Successive edits to a nanobody paratope modelled against an ABM domain-containing protein from Rhodopseudomonas

Target, ABM domain-containing protein (the chain may be one domain of it): METDQARAIHLKLRCRGPDGQDLIDYLREAAPFYQELPGVTIRLLRNVERPGEFVEIVEYATREAFDADQIRIAEDQQMLKLLGRWRALLTDPPVVEHYEDISTSIG
Starting nanobody, the first parent: EVQLVESGGGLVQAGGSLRLSCAASGSISDTNLKRWYRQAPGKQRELVASILFSGSIKYVDSVKGRFTISRDNAENTLYLQMNSLKPEDTAVYYCWDNPDHRGGERYWGQGTQVTVSS

Structure prediction before any mutation:
């Protein structure tokens, strides 16, 4: 029986520059740091029809992983520095959507 | 742009109670980490209480059992119920809201004064 709900956060991103290479380079550096926190996984999807648009997906295995990352986002000096660089790569504020994983509902 | 506005502070005798409110004037995600801080005269600002997405709550030791943090997501309001107040609780109290995951800015309220007389 599942007792915790997994969470996925979708960050819809529009990057400066024509192909978003700076975001890819950023995440090559930053994603290992993000994923040092247990239960945090990063995926990056590129929109094939609109180059320079991406969805960054942050998957949390448990509510506790989500809480821990919220604390890290609030207080960790390296995370704060990285997030400043991340925001500078975008033309607009990201669109943030929150999902729960209900895959067990379909077998 | 979001503004946080605290209310409910004032002068109260030791042993008394106050309920602080923090109203948001814009859209704030219910998944954000939310906190109350306080700053006593001549001291650094300190964390008082946190409430997380999971519903997990943390208090500084000096207020445990006396203070209760809560939220009303439908009204975009954060509360701090303060019971059994002591002169040592005298401070300016601030509400604080962290960005929705990585998408927004952190926000501070302007603060509300709580004064507890002996």
């Amino acid at each position: 029986m599942e007792t915790d709900q997994a969470r996925a956060i979708h960050l819809k991103l529009r990057c400066r520059g024509p192909d978003g290479q700076d975001l890819i380079d950023y995440l090559r550096e930053a994603a290992p740091f993000y994923q040092e926190l247990p239960g945090v996984t990063i995926r990056l999807l590129r929109n094939v029809e609109r180059p320079g648009e991406f969805v960054e997906i942050v998957e949390y295995a448990t509510r506790e992983a989500f809480d821990a990352d919220q604390i890290r986002i609030a207080e960790d000096q390296q995370m704060l520095k990285l997030l400043g660089r991340w925001r500078a790569l975008l033309t607009d504020p990201p669109v943030v959507e929150h999902y729960e994983d209900i895959s067990t509902s379909i077998g | 742009e979001v503004q946080l506005v605290e209310s409910g502070g004032g002068l109260v005798q030791a042993g008394g109670s106050l309920r602080l409110s923090c109203a948001a004037s814009g859209s704030i995600s219910d998944t954000n980490l939310k906190r109350w801080y306080r700053q006593a005269p001549g001291k650094q600002r300190e964390l008082v209480a946190s409430i997380l997405f999971s519903g997990s709550i943390k208090y500084v030791d000096s207020v445990k059992g006396r203070f209760t943090i809560s939220r009303d997501n439908a009204e975009n309001t954060l509360y701090l119920q303060m019971n059994s107040l002591k002169p040592e609780d005298t401070a300016v109290y601030y509400c604080w809201d962290n960005p929705d995951h990585r998408g927004g800015e952190r926000y501070w309220g302007q603060g509300t004064q709580v004064t507890v007389s002996s």

Both chains are numbered sequentially from their first residue. Every structure and every judgement of binding below was computed with a structure prediction model; nothing was measured. Each mutant was compared with the parent, meaning the best design up to that point.

The site on the target combines helix residues (among them F66, D67, Q70, I73, A74, E75, W86 and R87), strand residues (I9, L11, Y60, V96 and H98) and the loop residues P93 and P94. It therefore offers greasy and aromatic surface beside charged and polar groups. In the starting model, binder CDR1 placed T31 against F66 and H98, L33 against Q70, and R35 in a salt bridge with E75. In CDR2, L52 lay on D67 and I71, F53 on R7 and F66, and S54 hydrogen-bonded to D67. In CDR3, W96 met A74, H101 met I9 and Y60, R102 reached L11, Y34, E56, L83 and W86, and the backbone of G104 hydrogen-bonded to R87.

The first mutant combined L52I in CDR2 with G103Q in CDR3, and was predicted to impair binding; the parent was kept. I52 still touched D67 but lost I71. Q103 gained a backbone hydrogen bond to R87 and contacts with P93 and P94, where G103 had no steady contact. Elsewhere, R102 lost its salt bridge with E56 and came near R72. That exchange of an opposite charge for a like one may have outweighed the gains, though the two edits cannot be separated.

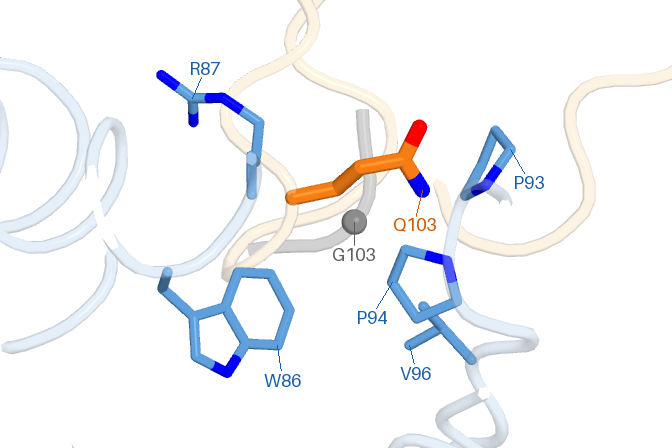
Close-up of G103Q, with the old residue gray, the new side chain orange, and target residues W86, R87, P93, P94 and V96 blue. In every panel, a dashed line is a polar contact in that particular model; only those that persist from model to model count as bonds in the text.

The next mutant carried L33Q in CDR1 and W96M in CDR3. It was much less likely to bind, by the model, and the parent stood. L33 had rested on Q70 and W96 on A74. The model gave no dependable placement for the mutant, so its new contacts cannot be read, nor the loss assigned to either edit.

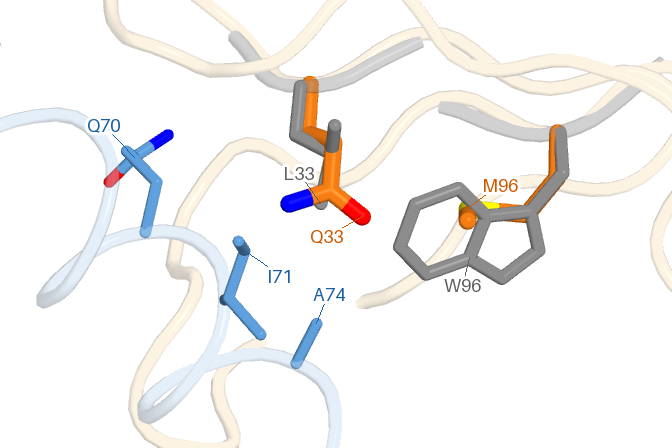
Close-up of L33Q and W96M laid onto the earlier design's pose, near target residues Q70, I71 and A74.

H101F was then tested alone in CDR3. The modelled interface deteriorated, and the parent was unchanged. H101 had touched I9 and Y60 and hydrogen-bonded to Y60; F101 kept both contacts and added Q70 and I73, but phenylalanine's side chain cannot hydrogen-bond, which may explain part of the loss. T31 also left F66, L33 left Q70, and S54 lost its backbone hydrogen bond to D67, while S56 gained a hydrogen bond to D67.

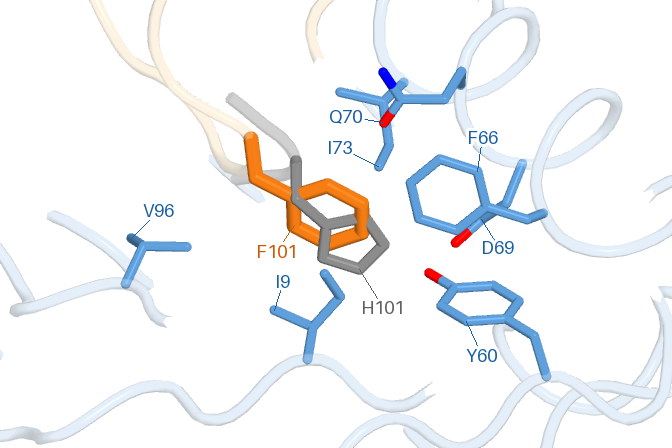
Close-up of H101F with target residues I9, Y60, F66, D69, Q70, I73 and V96.

T31N in CDR1 and R102Y in CDR3 came together, and predicted binding was essentially unchanged, so the parent was retained. N31 lost the contacts with F66 and H98. Y102 kept only W86, giving up L11, Y34, L83 and the salt bridge with E56. F53 shifted from R7 to H98 and gained a backbone hydrogen bond to Q70, and L52 also reached Q70; these gains may have offset the losses.

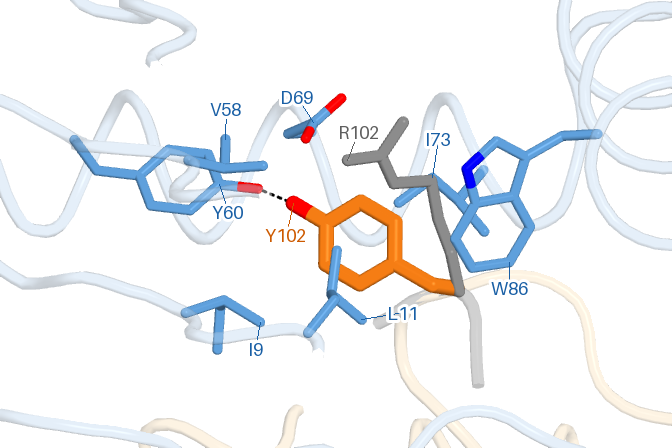
Close-up of R102Y with target residues I9, L11, V58, Y60, D69, I73 and W86.

The mutant with L33R in CDR1 and D100P in CDR3 was predicted to weaken binding severely, leaving the parent in place. L33 had lain against Q70, while D100 made only marginal contact with V96. The mutant's pose was too uncertain to show what R33 or P100 did, and the contacts do not explain the size of the drop.

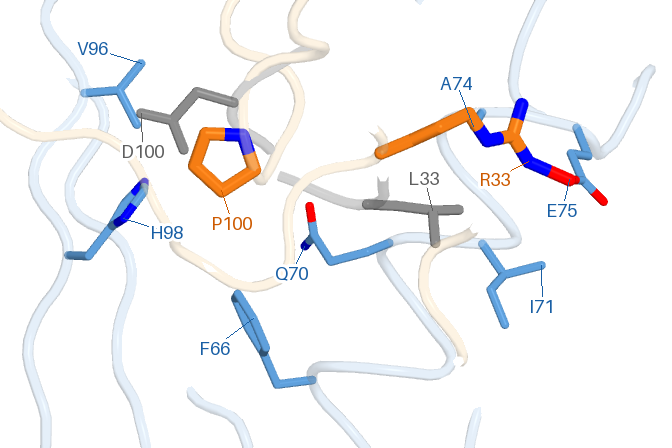
Close-up of L33R and D100P with target residues F66, Q70, I71, A74, E75, V96 and H98.

R35L in CDR1 was paired with P99D in CDR3. This mutant was far less likely to bind, by the model, and was not carried forward. R35 had formed a salt bridge with E75, which an uncharged leucine cannot make; that is a plausible cause. P99 had no steady target contact, but its edit could have contributed, and the pose was unreliable.

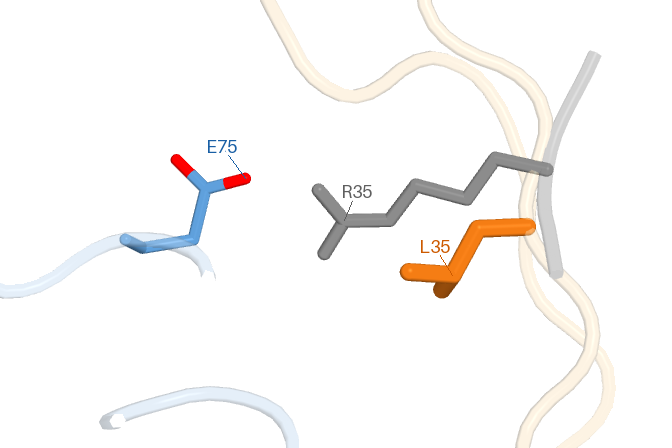
Close-up of R35L beside target residue E75.

N98L was a single edit in CDR3, and the model saw no real difference in binding; the parent remained. N98 had only brushed Q70 and I73, whereas L98 settled on A74. T31 gained a backbone hydrogen bond to Q70 and S56 a hydrogen bond to D67, but T31 lost F66, S54 its backbone hydrogen bond to D67, and H101 its hydrogen bond to Y60. Gains and losses seem to have balanced.

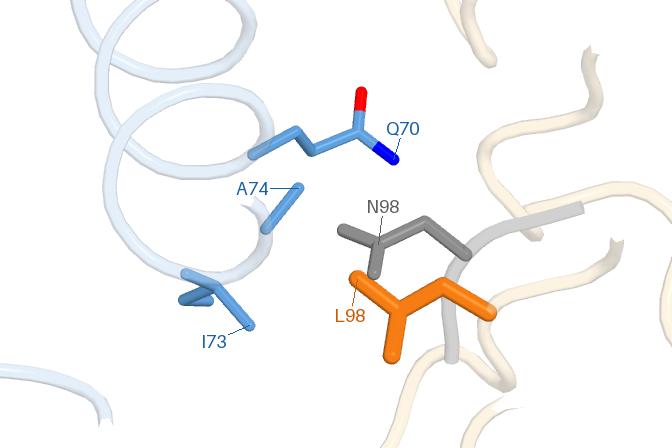
Close-up of N98L with target residues Q70, I73 and A74.

With L33Y in CDR1 and R102I in CDR3, predicted binding fell sharply, and the parent was kept. L33 had contacted Q70; R102 had spanned L11, Y34, L83 and W86 and paired with E56. Isoleucine cannot replace that charge, but no trustworthy pose emerged, and Y33 may be equally responsible.

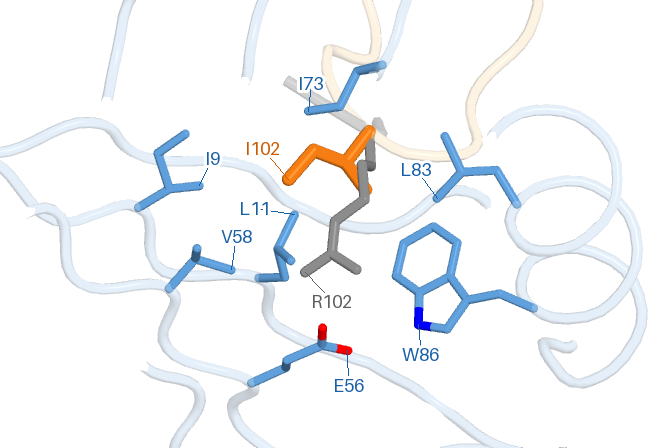
Close-up of R102I with target residues I9, L11, E56, V58, I73, L83 and W86.

N98L returned, now joined by D100L, also in CDR3. This mutant was predicted to improve binding and became the new parent. L98 lay on I73 and A74, and L100 on I9, F66 and H98, where D100 had barely met V96. H101 lost Y60. Since N98L alone had changed little, the gain probably needed D100L, whose uncharged side chain suits this largely nonpolar surface better than aspartate.

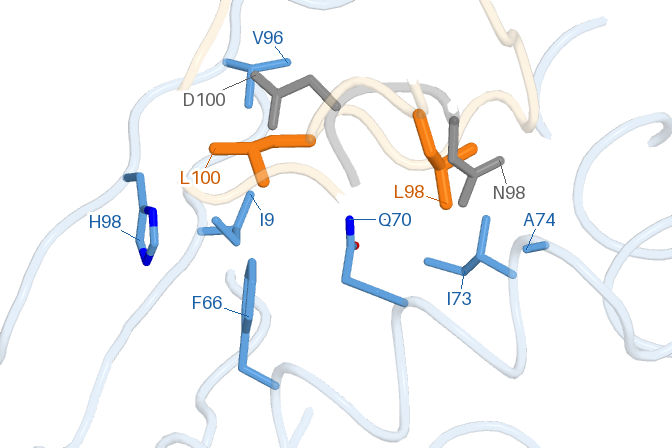
Close-up of N98L and D100L with target residues I9, F66, Q70, I73, A74, V96 and H98.

On this parent, F53S in CDR2 was combined with L98F in CDR3. The modelled interface deteriorated badly, and the edits were dropped. F53 had covered R7, R63 and F66; the much smaller S53 kept none of these and only hydrogen-bonded to Q70. F98 held the same I73 and A74 contacts as L98, and R102 gained L83. Lost aromatic surface at 53 is a likely factor, though F98 cannot be cleared.

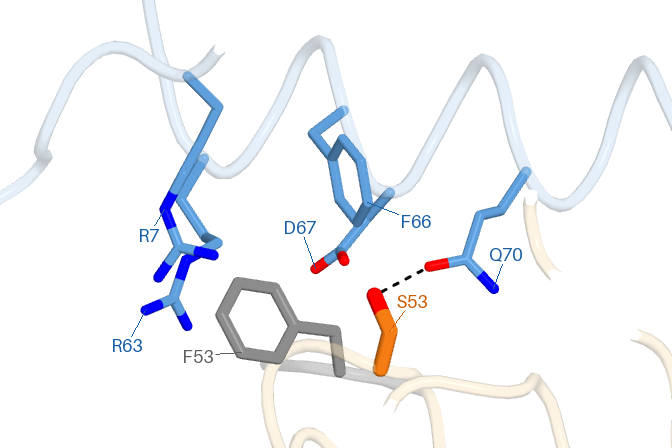
Close-up of F53S with target residues R7, R63, F66, D67 and Q70.

L98F was tried again, this time with R102F in CDR3, and the model predicted much weaker binding; the parent held. F98 again touched I73 and A74. R102 had contacted L11, V58 and W86 and formed salt bridges with E56 and D69. F102 met L11, I73, L83 and W86 but could not keep the charge pairs, a probable cost. New contacts from S56 to D67 and L100 to Q70 did not compensate, and R106 merely exchanged the backbone of I73 for that of A74.

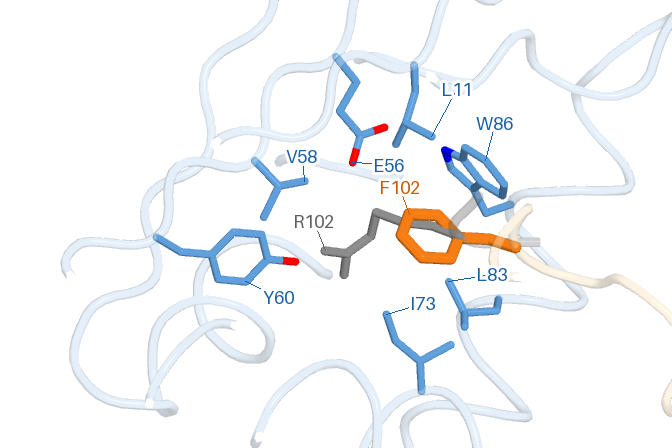
Close-up of R102F with target residues L11, E56, V58, Y60, I73, L83 and W86.

L33A in CDR1 and F53N in CDR2 formed the next mutant, which was predicted to impair binding greatly and did not replace the parent. L33 had covered Q70, and F53 had covered R7, R63 and F66. Both replacements are smaller, so lost contact area is a reasonable suspicion, but the pose was not dependable enough to confirm it.

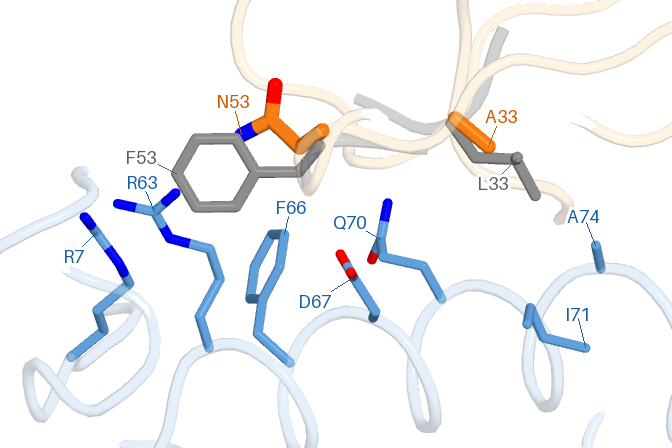
Close-up of L33A and F53N laid onto the earlier design's pose, near target residues R7, R63, F66, D67, Q70, I71 and A74.

H101F was revisited alone, now beside L98 and L100. It was predicted to strengthen binding greatly, and became the parent. H101 had only grazed L11, P94 and V96; F101 sat firmly on I9, L11 and V96, a greasy surface suited to a nonpolar aromatic ring. T31 moved from H98 to V96, L52 from I71 to Q70, and F53 gave up R7 but gained a backbone hydrogen bond to Q70. The same edit had failed to help the starting design, so its effect appears to depend on its neighbours.

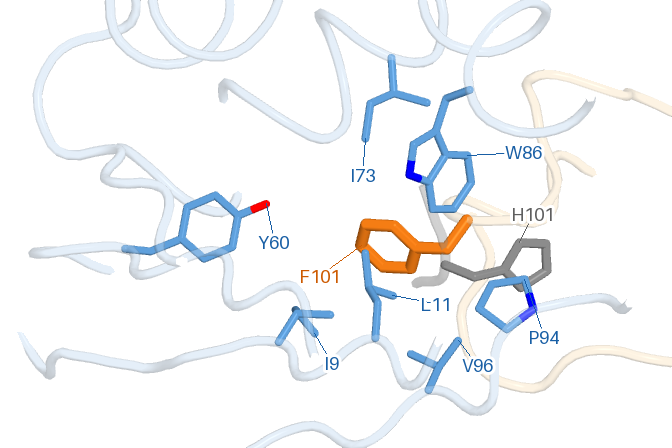
Close-up of H101F with target residues I9, L11, Y60, I73, W86, P94 and V96.

L52I and G55F, both in CDR2, were then combined. The mutant was far less likely to bind, by the model, and the parent was unchanged. L52 had rested on D67 and Q70, and G55 had only skimmed R63. Phenylalanine is far bulkier than glycine and may not have fitted, but without a reliable pose this is conjecture.

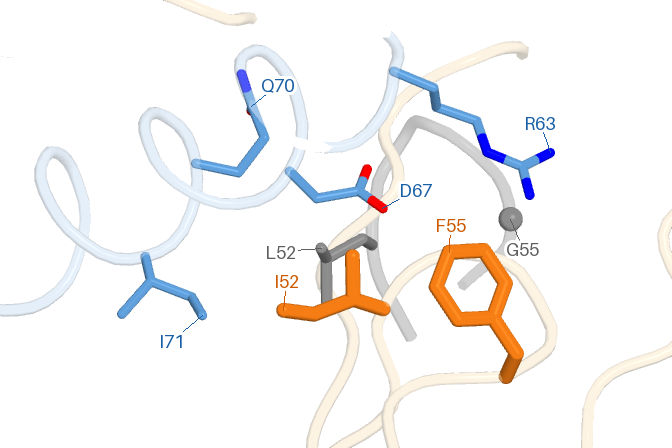
Close-up of L52I and G55F with target residues R63, D67, Q70 and I71.

T31L in CDR1 was joined with E105V in CDR3, and the modelled interface improved, making this mutant the parent. T31 had touched V96; L31 covered V96 and H98, in keeping with its larger nonpolar side chain. V105 met R87, where E105 had no steady contact. R102 left P93 but hydrogen-bonded to the backbone of P94, G103 formed a backbone hydrogen bond to R87, and R106 bonded to the backbone of I73. The two edits' shares are unknown.

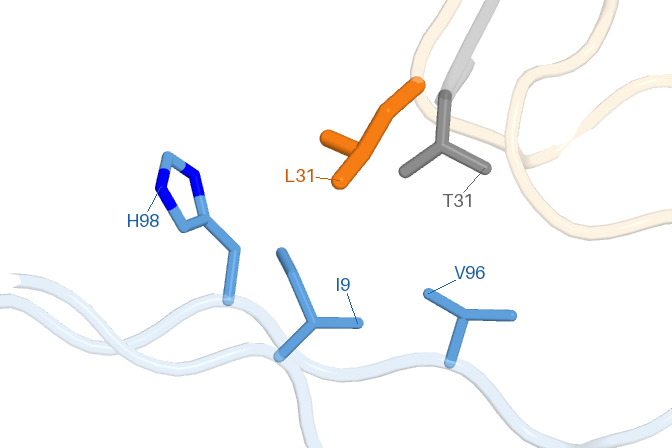
Close-up of T31L with target residues I9, V96 and H98.

L98E was tested alone in CDR3, and was predicted to weaken binding severely; the parent stayed. L98 had covered I73 and A74, but E98 kept only A74. A charged side chain is poorly matched to this nonpolar spot, the likeliest reason. V105 also lost R87, while R35 now lay against E75.

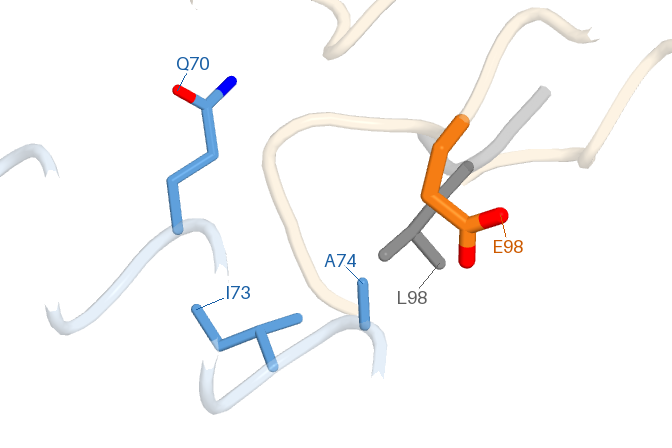
Close-up of L98E with target residues Q70, I73 and A74.

R35Y in CDR1 and G103L in CDR3 came together, and predicted binding dropped steeply, so the parent was kept. R35 had paired with E75, and tyrosine lacks the positive charge needed for that. G103 had offered a backbone hydrogen bond to R87. No dependable pose showed whether it survived, and the edits were not separated.

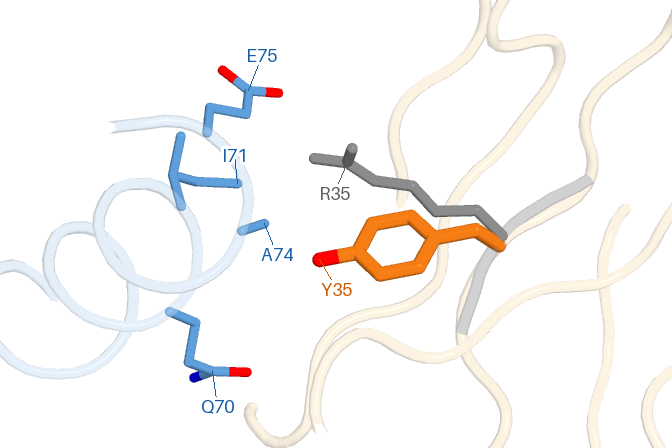
Close-up of R35Y laid onto the earlier design's pose, near target residues Q70, I71, A74 and E75.

The best design overall was thus the T31L and E105V mutant, which differs from the start by T31L, N98L, D100L, H101F and E105V, and is predicted to bind far better than it.
Final nanobody: EVQLVESGGGLVQAGGSLRLSCAASGSISDLNLKRWYRQAPGKQRELVASILFSGSIKYVDSVKGRFTISRDNAENTLYLQMNSLKPEDTAVYYCWDLPLFRGGVRYWGQGTQVTVSS

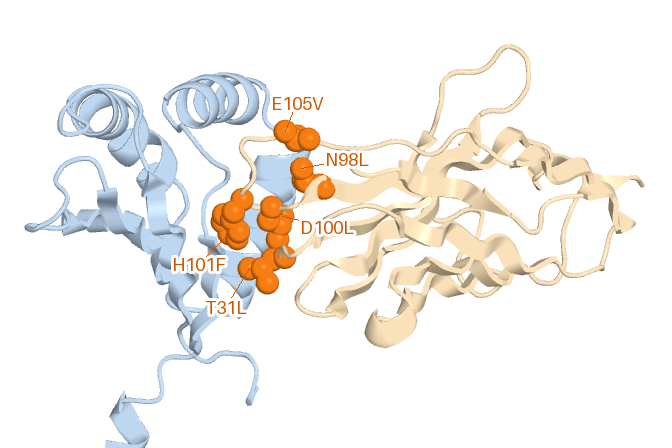
The whole final complex, with the target pale blue, the binder pale orange, and the side chains that differ from the start shown as orange spheres.

Taken together, the predictions favor a binder that lays nonpolar side chains over the target's greasy surface and keeps polar groups for its rim. Position 101 suits phenylalanine against I9, L11 and V96, but only once leucines occupy 98 and 100. Position 98 wants leucine on I73 and A74: glutamate alone was harmful, and phenylalanine appeared only in losing pairs. Leucine at 100 probably helps, and leucine at 31 and valine at 105 were favored as a pair. In CDR2, a large aromatic at 53 seems worth keeping, as does leucine at 52, while S54 and S56 hydrogen-bond to D67. R35 should probably stay to pair with E75, and L33 to cover Q70, since every mutant altering either fared much worse, though always with a second edit. R102 is less clear: tyrosine was tolerated beside T31N, whereas isoleucine and phenylalanine came in pairs that lost heavily. G103 is best left alone on present evidence, and bulk at 55 is a risk. Above all, an edit that fails in one parent may merit another test once its neighbours have changed.